# Fitting a minibinder to an AlwI family endonuclease

The binder covers a largely hydrophobic surface where a helix lies beside several strands and loops. This surface belongs to an AlwI family type II restriction endonuclease from Streptococcus alactolyticus. All structures and binding effects described here are computed, and none has been measured.

Target sequence: MPISTAGGGKSDIIGDYGKFNIGIEVTLSTGQKQFEMEGEPVSRHIGEMQVEKPTFGIFIADSLNETVINHFYTLSHQKSKIYNGTVDIIPMDTRTFIEFFKQATCKNIEPEELYSIHEHSILVSKQMLIEDKTEEDWHNSVIQKVFEIVG

Starting binder, 73 residues: SKKTFLILLADFAFNPPKSLEEAIERAYEFIDNNEDLKKFRDALEELMKKRNVKSIEDFPKVMEELYEVIEKN

In silico complex, binder last:
């Protein structure tokens, strides 16, 4: 059962699916502050969680700062010895998230289907890097996968 | 208010209610336990009546509409 916590900048929701967790961060910060005050700290939190149990993150923001998207893209294909692997955090703006909420609330999404979003994200991140593509290409592909799971 | 409500929506999205009754109960409990959302309780009641919510499939639209009310205030 996810545990909801209130307050900005703190861990908002942790979903426990048995074999893995999903960490969810909600922020209203924008611009350069979004990276410094939210993006980097959430990356550390997800990294710390994944040492104990497979974990990936979802970062929901009113508008996504380009630096934050690039940061998450870089982390998703950059191995960390401290965090025992890559750190994967899927960014969503609030409009995208609201649409996902509408579709997900009425579905019986199996935990393995949620985890496949993470598997897709990691695979595509490495492929995009090899093909000299951008964080936008990675992000678009991952969001497409998210909506394939609920559609 | 907007952030707090989005947290509720995320909880619903990743821990979906099993019934309409559960969804309604969780929404009102969350609103009642968060001071910045209490003022929107009447709006939720009105939207539930306006949409004549009968099944879980009706619930997400009400919550989207409530988000729009919160966003404008």
């Amino acid at each position: 059962m996810p545990i909801s916590t209130a307050g900005g900048g703190k861990s908002d929701i942790i979903g426990d699916y048995g074999k893995f967790n999903i960490g969810i961060e909600v922020t209203l910060s924008t611009g350069q502050k979004q990276f410094e005050m939210e993006g980097e700290p959430v990356s550390r939190h997800i990294g710390e969680m994944q040492v104990e149990k497979p974990t990936f993150g979802i970062f929901i923001a009113d508008s996504l700062n380009e630096t934050v998207i690039n940061h998450f893209y870089t982390l998703s294909h950059q191995k960390s010895k401290i965090y025992n692997g890559t750190v994967d955090i899927i960014p969503m703006d609030t409009r995208t998230f609201i649409e996902f909420f509408k579709q997900a609330t009425c579905k019986n999404i199996e935990p393995e289907e949620l985890y496949s979003i993470h598997e897709h994200s990691i695979l595509v991140s490495k492929q995009m890097l090899i093909e000299d593509k951008t964080e936008e290409d990675w992000h678009n592909s991952v969001i497409q996968k998210v909506f394939e799971i609920v559609g | 208010s907007k952030k707090t409500f989005l947290i509720l929506l995320a909880d619903f999205a990743f821990n979906p209610p099993k019934s309409l009754e559960e969804a309604i109960e969780r929404a009102y409990e969350f609103i009642d336990n968060n001071e910045d959302l209490k003022k929107f309780r009447d709006a939720l009641e009105e939207l539930m009546k306006k949409r004549n919510v009968k099944s879980i499939e009706d619930f997400p639209k009400v919550m989207e509409e409530l988000y729009e009310v919160i966003e404008k205030n």

The binder docks mainly through helices 1 and 4. Mutations are always in the binder, and the residues they touch belong to the target unless stated otherwise. Each trial builds on the best design so far and is compared with it.

## Helix 1 along the target's strands

Trial 1 puts histidine in place of Lys3, which rests on Val26 and Leu28, and tryptophan in place of Leu6, which touches Val26, Thr94 and Phe97. In this variant, predicted recognition of the target is far poorer. His3 hydrogen-bonds to the Val26 backbone and Trp6 reaches Ile98, but helix 4 loses Ile98 and the binder's Lys2 loses its salt bridge to Asp62. The bulky indole may displace its neighbors, though either mutation could be responsible.

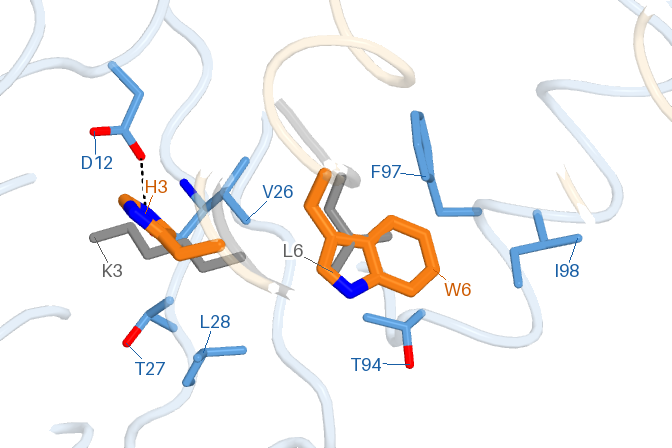
Histidine in place of Lys3 and tryptophan in place of Leu6 near the target's Val26, Leu28 and Phe97, with old side chains gray, new ones orange and target residues blue. Each close-up shows one of several predicted models, with close polar atoms joined by dashes; a bond that most other predictions lack is treated as absent in the text.

Trial 2 changes that same leucine alone, with alanine in place of Leu6. This yields a binder expected to grip much less firmly. Ala6 only grazes Val26 and Phe97, suggesting that leucine fills a hydrophobic space too deep for a methyl group.

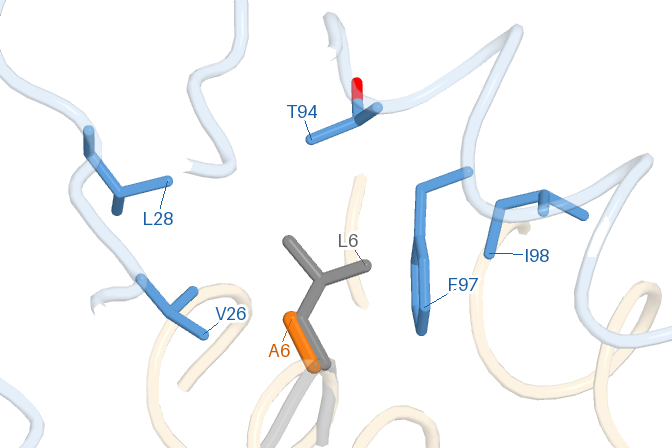
Alanine in place of Leu6, with the target's Val26, Thr94 and Phe97.

Trial 3 tests valine in place of Phe14, which contacts Ile24, Ile58 and Phe100 and forms a backbone hydrogen bond to Tyr17. Think of it as roughly neutral for predicted binding. Val14 keeps that bond and lies against Gly15, Ile22 and Ile24, while the binder's Ala10 shifts toward Ile13 and Ile24. New packing on the strands may offset contacts lost on the target's helix.

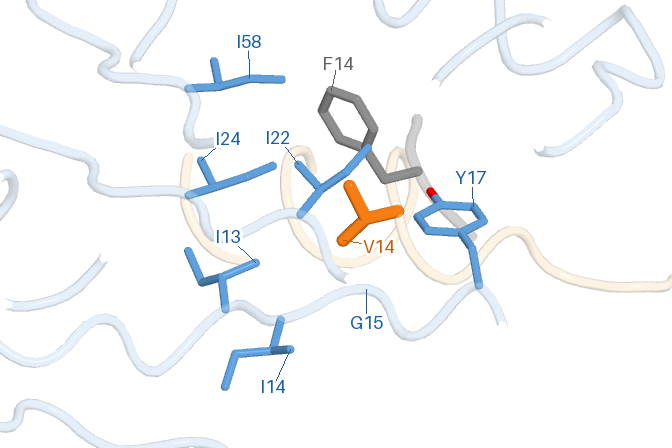
Valine in place of Phe14, with the target's Tyr17, Ile22 and Ile24.

Trial 4 places methionine in place of Ile7, a neighbor of Asp12, Ile13 and Val26. From what the model says, this likely has little effect on binding. Met7 trades Asp12 for Ser11 and still covers the hydrophobic pair, which is probably sufficient.

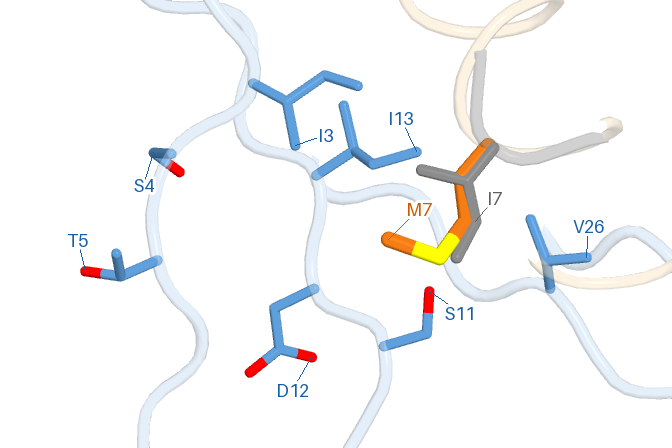
Methionine in place of Ile7, with the target's Ser11, Ile13 and Val26.

## Helix 4 and the end of helix 1

Trial 5 introduces valine in place of Pro60, which sits in helix 4 against Phe101, Lys102, Thr105 and Cys106. Predicted recognition is better, and this variant becomes the best design so far. Val60 has the same partners, while the binder's Pro16 now meets Thr105. Valine may fit more snugly or suit the helical backbone better, but the contacts do not settle why.

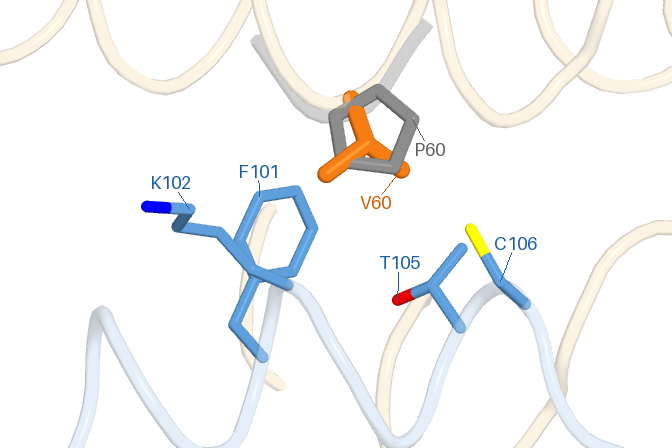
Valine in place of Pro60, with the target's Phe101, Lys102, Thr105 and Cys106.

Trial 6 combines methionine in place of Phe14, now touching Ile22, Ile24, Ile58 and Phe100, with lysine in place of Glu64, which lies on Ile98, near Glu99, and forms a salt bridge with Lys102. The pair yields a binder predicted to grip far less firmly. Met14 loses Ile58, and Lys64 replaces the salt bridge with a positive charge beside Lys102. Repulsion is plausible, but the two effects cannot be separated.

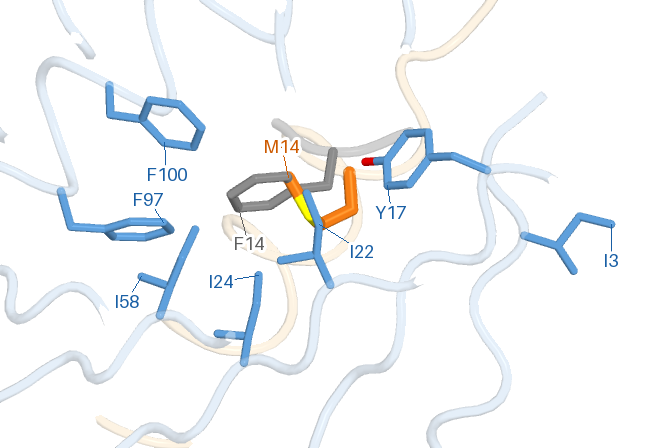
Methionine in place of Phe14, with the target's Tyr17, Ile24, Ile58 and Phe100.

Trial 7 has glutamate in place of Ala13, which faces Phe100 and Phe101, and glutamate in place of Asn15, a loop residue touching Met1. Think of these together as a large downgrade to modelled binding. Glu13 hydrogen-bonds to Thr105 and Glu15 merely brushes Ile3. The binder's Phe14 loses Phe100, and its Pro16 and Pro17 leave Thr105. A larger, charged residue at 13 may pry this region apart, although Glu15 could contribute.

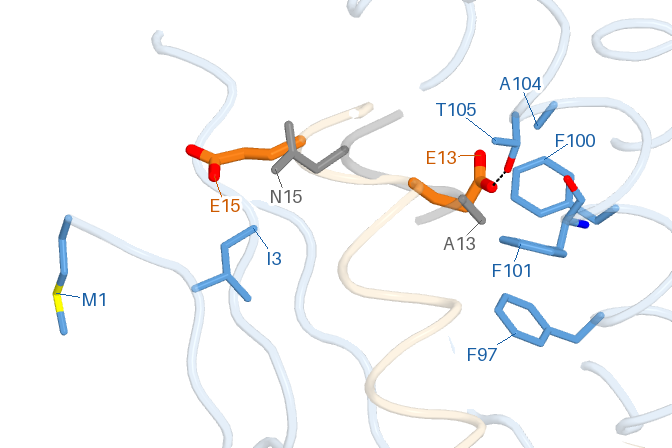
Glutamate in place of both Ala13 and Asn15, with the target's Met1, Phe100, Phe101 and Thr105.

Trial 8 uses aspartate in place of Glu57, which touches Cys106 from helix 4. The model suggests essentially unchanged binding. The shorter Asp57 hardly reaches Cys106, so this peripheral contact probably contributes little.

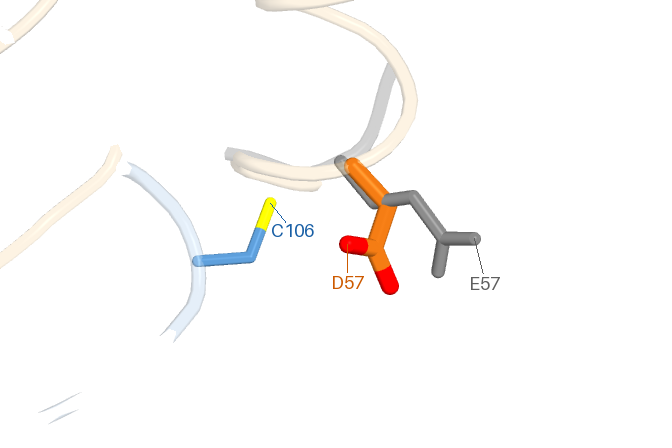
Aspartate in place of Glu57, with the target's Cys106.

Trial 9 pairs isoleucine in place of Val60, set against Phe101, Lys102, Thr105 and Cys106, with aspartate in place of Glu64, the partner of Ile98 and Lys102. Computed recognition is poorer. Ile60 keeps valine's contacts, and Asp64 retains the salt bridge but loses Ile98. Extra bulk at 60 or lost packing at 64 could each explain the decline.

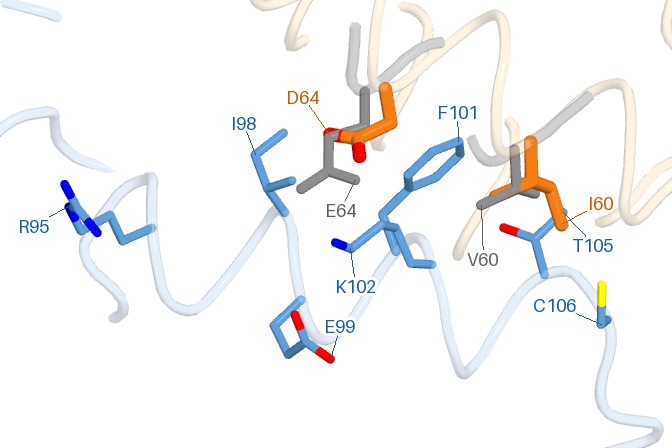
Isoleucine in place of Val60 and aspartate in place of Glu64, with the target's Ile98, Lys102 and Cys106.

Trial 10 changes only the glutamate that meets Ile98 and Lys102, with valine in place of Glu64. The resulting binder is expected to grip about as firmly. Val64 packs against Ile98, Phe101 and Lys102. The salt bridge thus appears dispensable, perhaps because hydrophobic contact and removal of a like charge near Glu99 compensate.

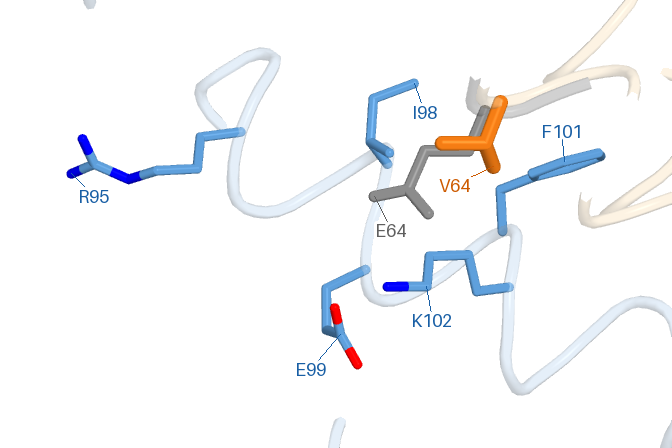
Valine in place of Glu64, with the target's Ile98, Glu99, Phe101 and Lys102.

## The middle of helix 1

Trial 11 sets histidine in place of Ile7, which lies over Ile13 and Val26. Think of it as a neutral mutation in the predictions. His7 keeps both contacts and hydrogen-bonds to the backbone of Lys10 and Ser11. This position seems to border polar surface, allowing either kind of chemistry.

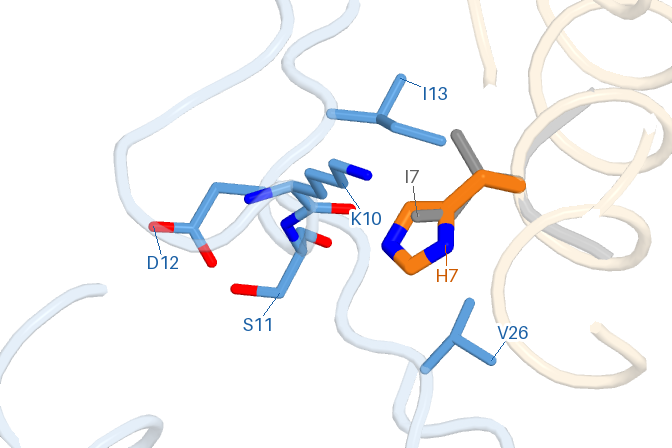
Histidine in place of Ile7, with the target's Lys10, Ser11, Ile13 and Val26.

Trial 12 tries asparagine in place of Leu9, which leans on Phe97 and Phe101. According to the model, this likely diminishes binding. Asn9 still touches both rings, but its polar amide is probably costly to strip of water against such a nonpolar surface.

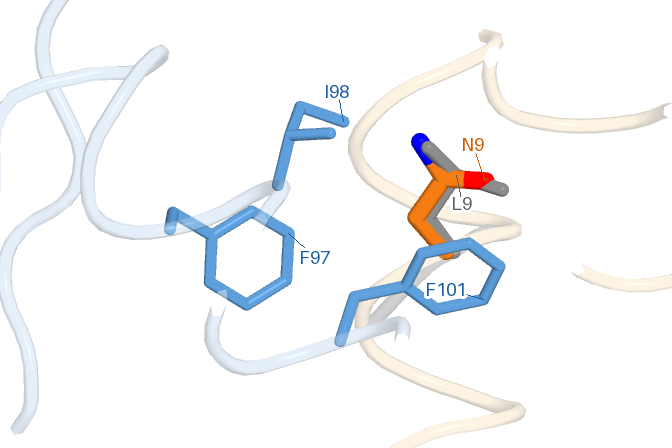
Asparagine in place of Leu9, with the target's Phe97 and Phe101.

Trial 13 brings glutamine in place of Leu6, seated among Val26, Thr94 and Phe97, and leucine in place of Pro16, on Thr105. Predicted recognition is much poorer. Leu16 keeps Thr105, while Gln6 hydrogen-bonds to Asp62 and Thr94 but loses Phe97. That loss echoes the alanine variant, although Leu16 may share the blame.

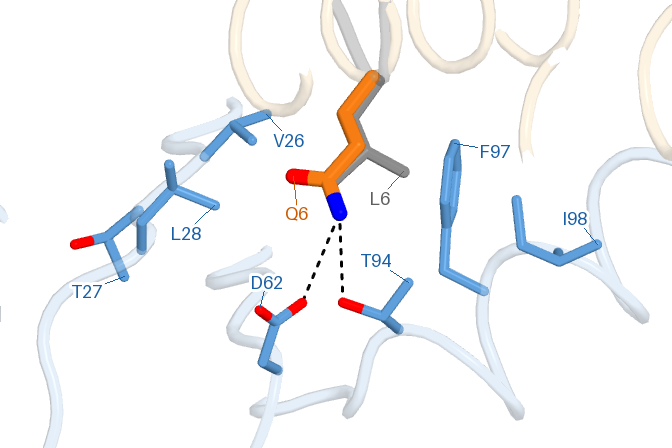
Glutamine in place of Leu6, with the target's Val26, Asp62, Thr94 and Phe97.

Trial 14 joins methionine in place of Leu9, against Phe97 and Phe101, with lysine in place of Asp11, which only skims Ile3 and Ile13. This yields a binder predicted to grip more firmly, and both mutations carry forward. Met9 keeps the rings and adds Ile98, while Lys11 makes only faint contact with Thr5 and Ile13. Methionine's flexible, nonpolar chain may fill the space better, but the charge reversal could also matter. The binder's Leu6 gains Ile98 and its Phe12 gains Thr105, yet both did so with Asn9 too, so these contacts alone cannot explain the improvement.

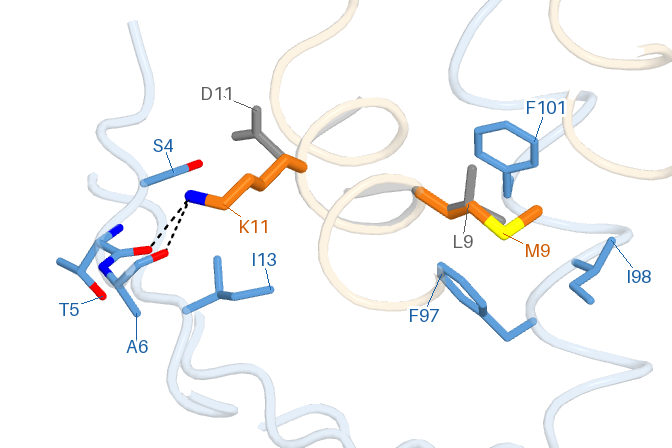
Methionine in place of Leu9 and lysine in place of Asp11, with the target's Thr5, Ile13, Phe97, Ile98 and Phe101.

## The alanines of helix 1 and an outlying loop

Trial 15 puts valine in place of Ala10, which touches Phe97. Think of this as making little difference to predicted binding. Val10 adds Ile13 and Ile24, so there seems to be room here, with little reward for filling it.

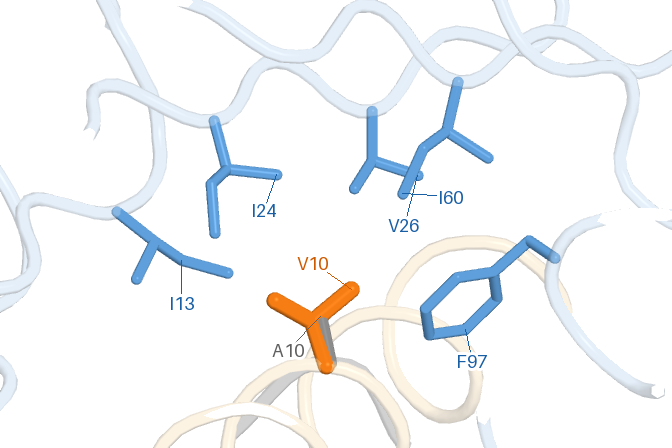
Valine in place of Ala10, with the target's Ile13, Ile24 and Phe97.

Trial 16 tests histidine in place of Ala13, tucked against Phe100 and Phe101. From the model, this likely diminishes binding sharply. His13 reaches Ala104 and hydrogen-bonds to Thr105, but the binder's Met9, Phe14 and Pro16 lose Phe97, Phe100 and Thr105, respectively. As with glutamate, a larger polar side chain appears to disturb the surrounding packing.

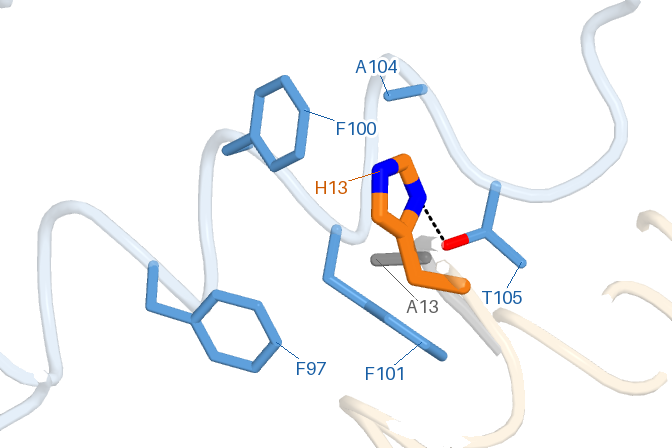
Histidine in place of Ala13, with the target's Phe100, Phe101, Ala104 and Thr105.

Trial 17 has glycine in place of Ala10, removing the methyl group that meets Phe97. Predicted recognition stays essentially intact. Gly10 scarcely touches Ile13 or Phe97, which, alongside the valine result, suggests that this side chain carries little load.

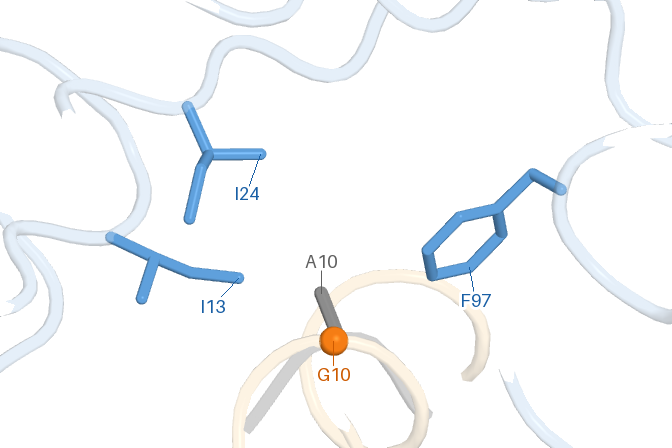
Glycine in place of Ala10, with the target's Ile13, Ile24 and Phe97.

Trial 18 introduces glutamate in place of Asn34, a loop residue with no consistent target contact. This binder is expected to hold on about as firmly. Glu34 also finds no lasting partner, probably explaining the indifference.

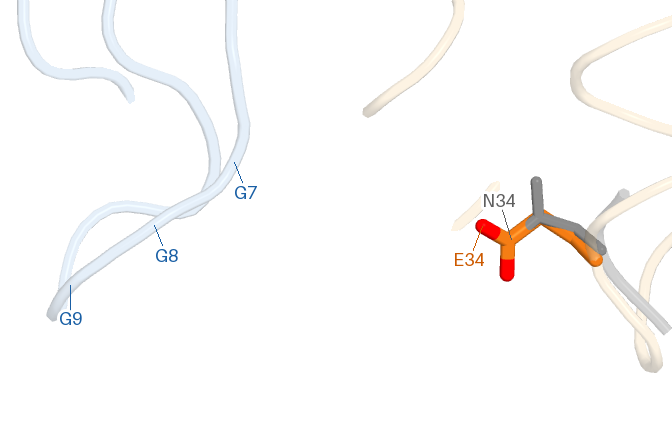
Glutamate in place of Asn34, with the target's Gly7, Gly8 and Gly9.

## The interface as a whole

The best design overall comes from trial 14, with methionine in place of Leu9, lysine in place of Asp11 and valine in place of Pro60. Its interface is confidently modelled, and its predicted binding is far better than that of the starting design.

Final binder: SKKTFLILMAKFAFNPPKSLEEAIERAYEFIDNNEDLKKFRDALEELMKKRNVKSIEDFVKVMEELYEVIEKN

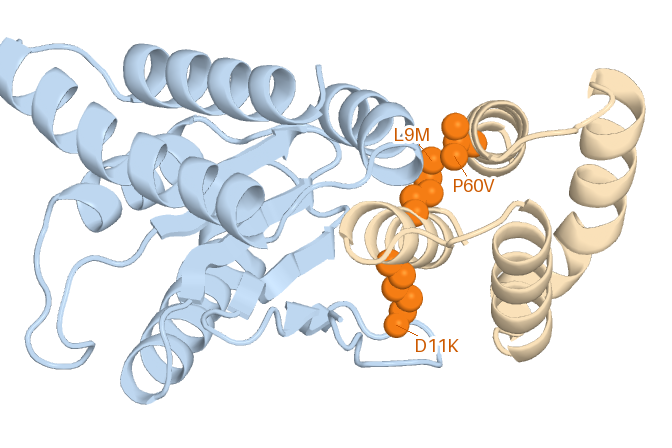
The whole final complex, with the target pale blue, the binder pale orange and side chains that differ from the start as orange spheres.

The predictions favor close, nonpolar packing along the target's helix from Thr94 to Cys106 and onto Val26. On the binder, they favor leucine at 6, a small alanine at 13, valine at 60 and a hydrophobic residue at 9, with methionine there doing best in the company of Lys11. Position 14 accepts phenylalanine or valine, and 64 accepts glutamate or valine, both of which reach the target's Ile98. Binder positions 7, 10, 34 and 57 tolerate the substitutions tried.

The predictions argue against shrinking Leu6, putting a polar amide at 9, or placing a larger polar residue at 13. Tryptophan or glutamine at 6 and lysine or aspartate at 64 are also suspect, though tested only in pairs. Above all, they favor preserving the hydrophobic fit over adding hydrogen bonds that disturb it.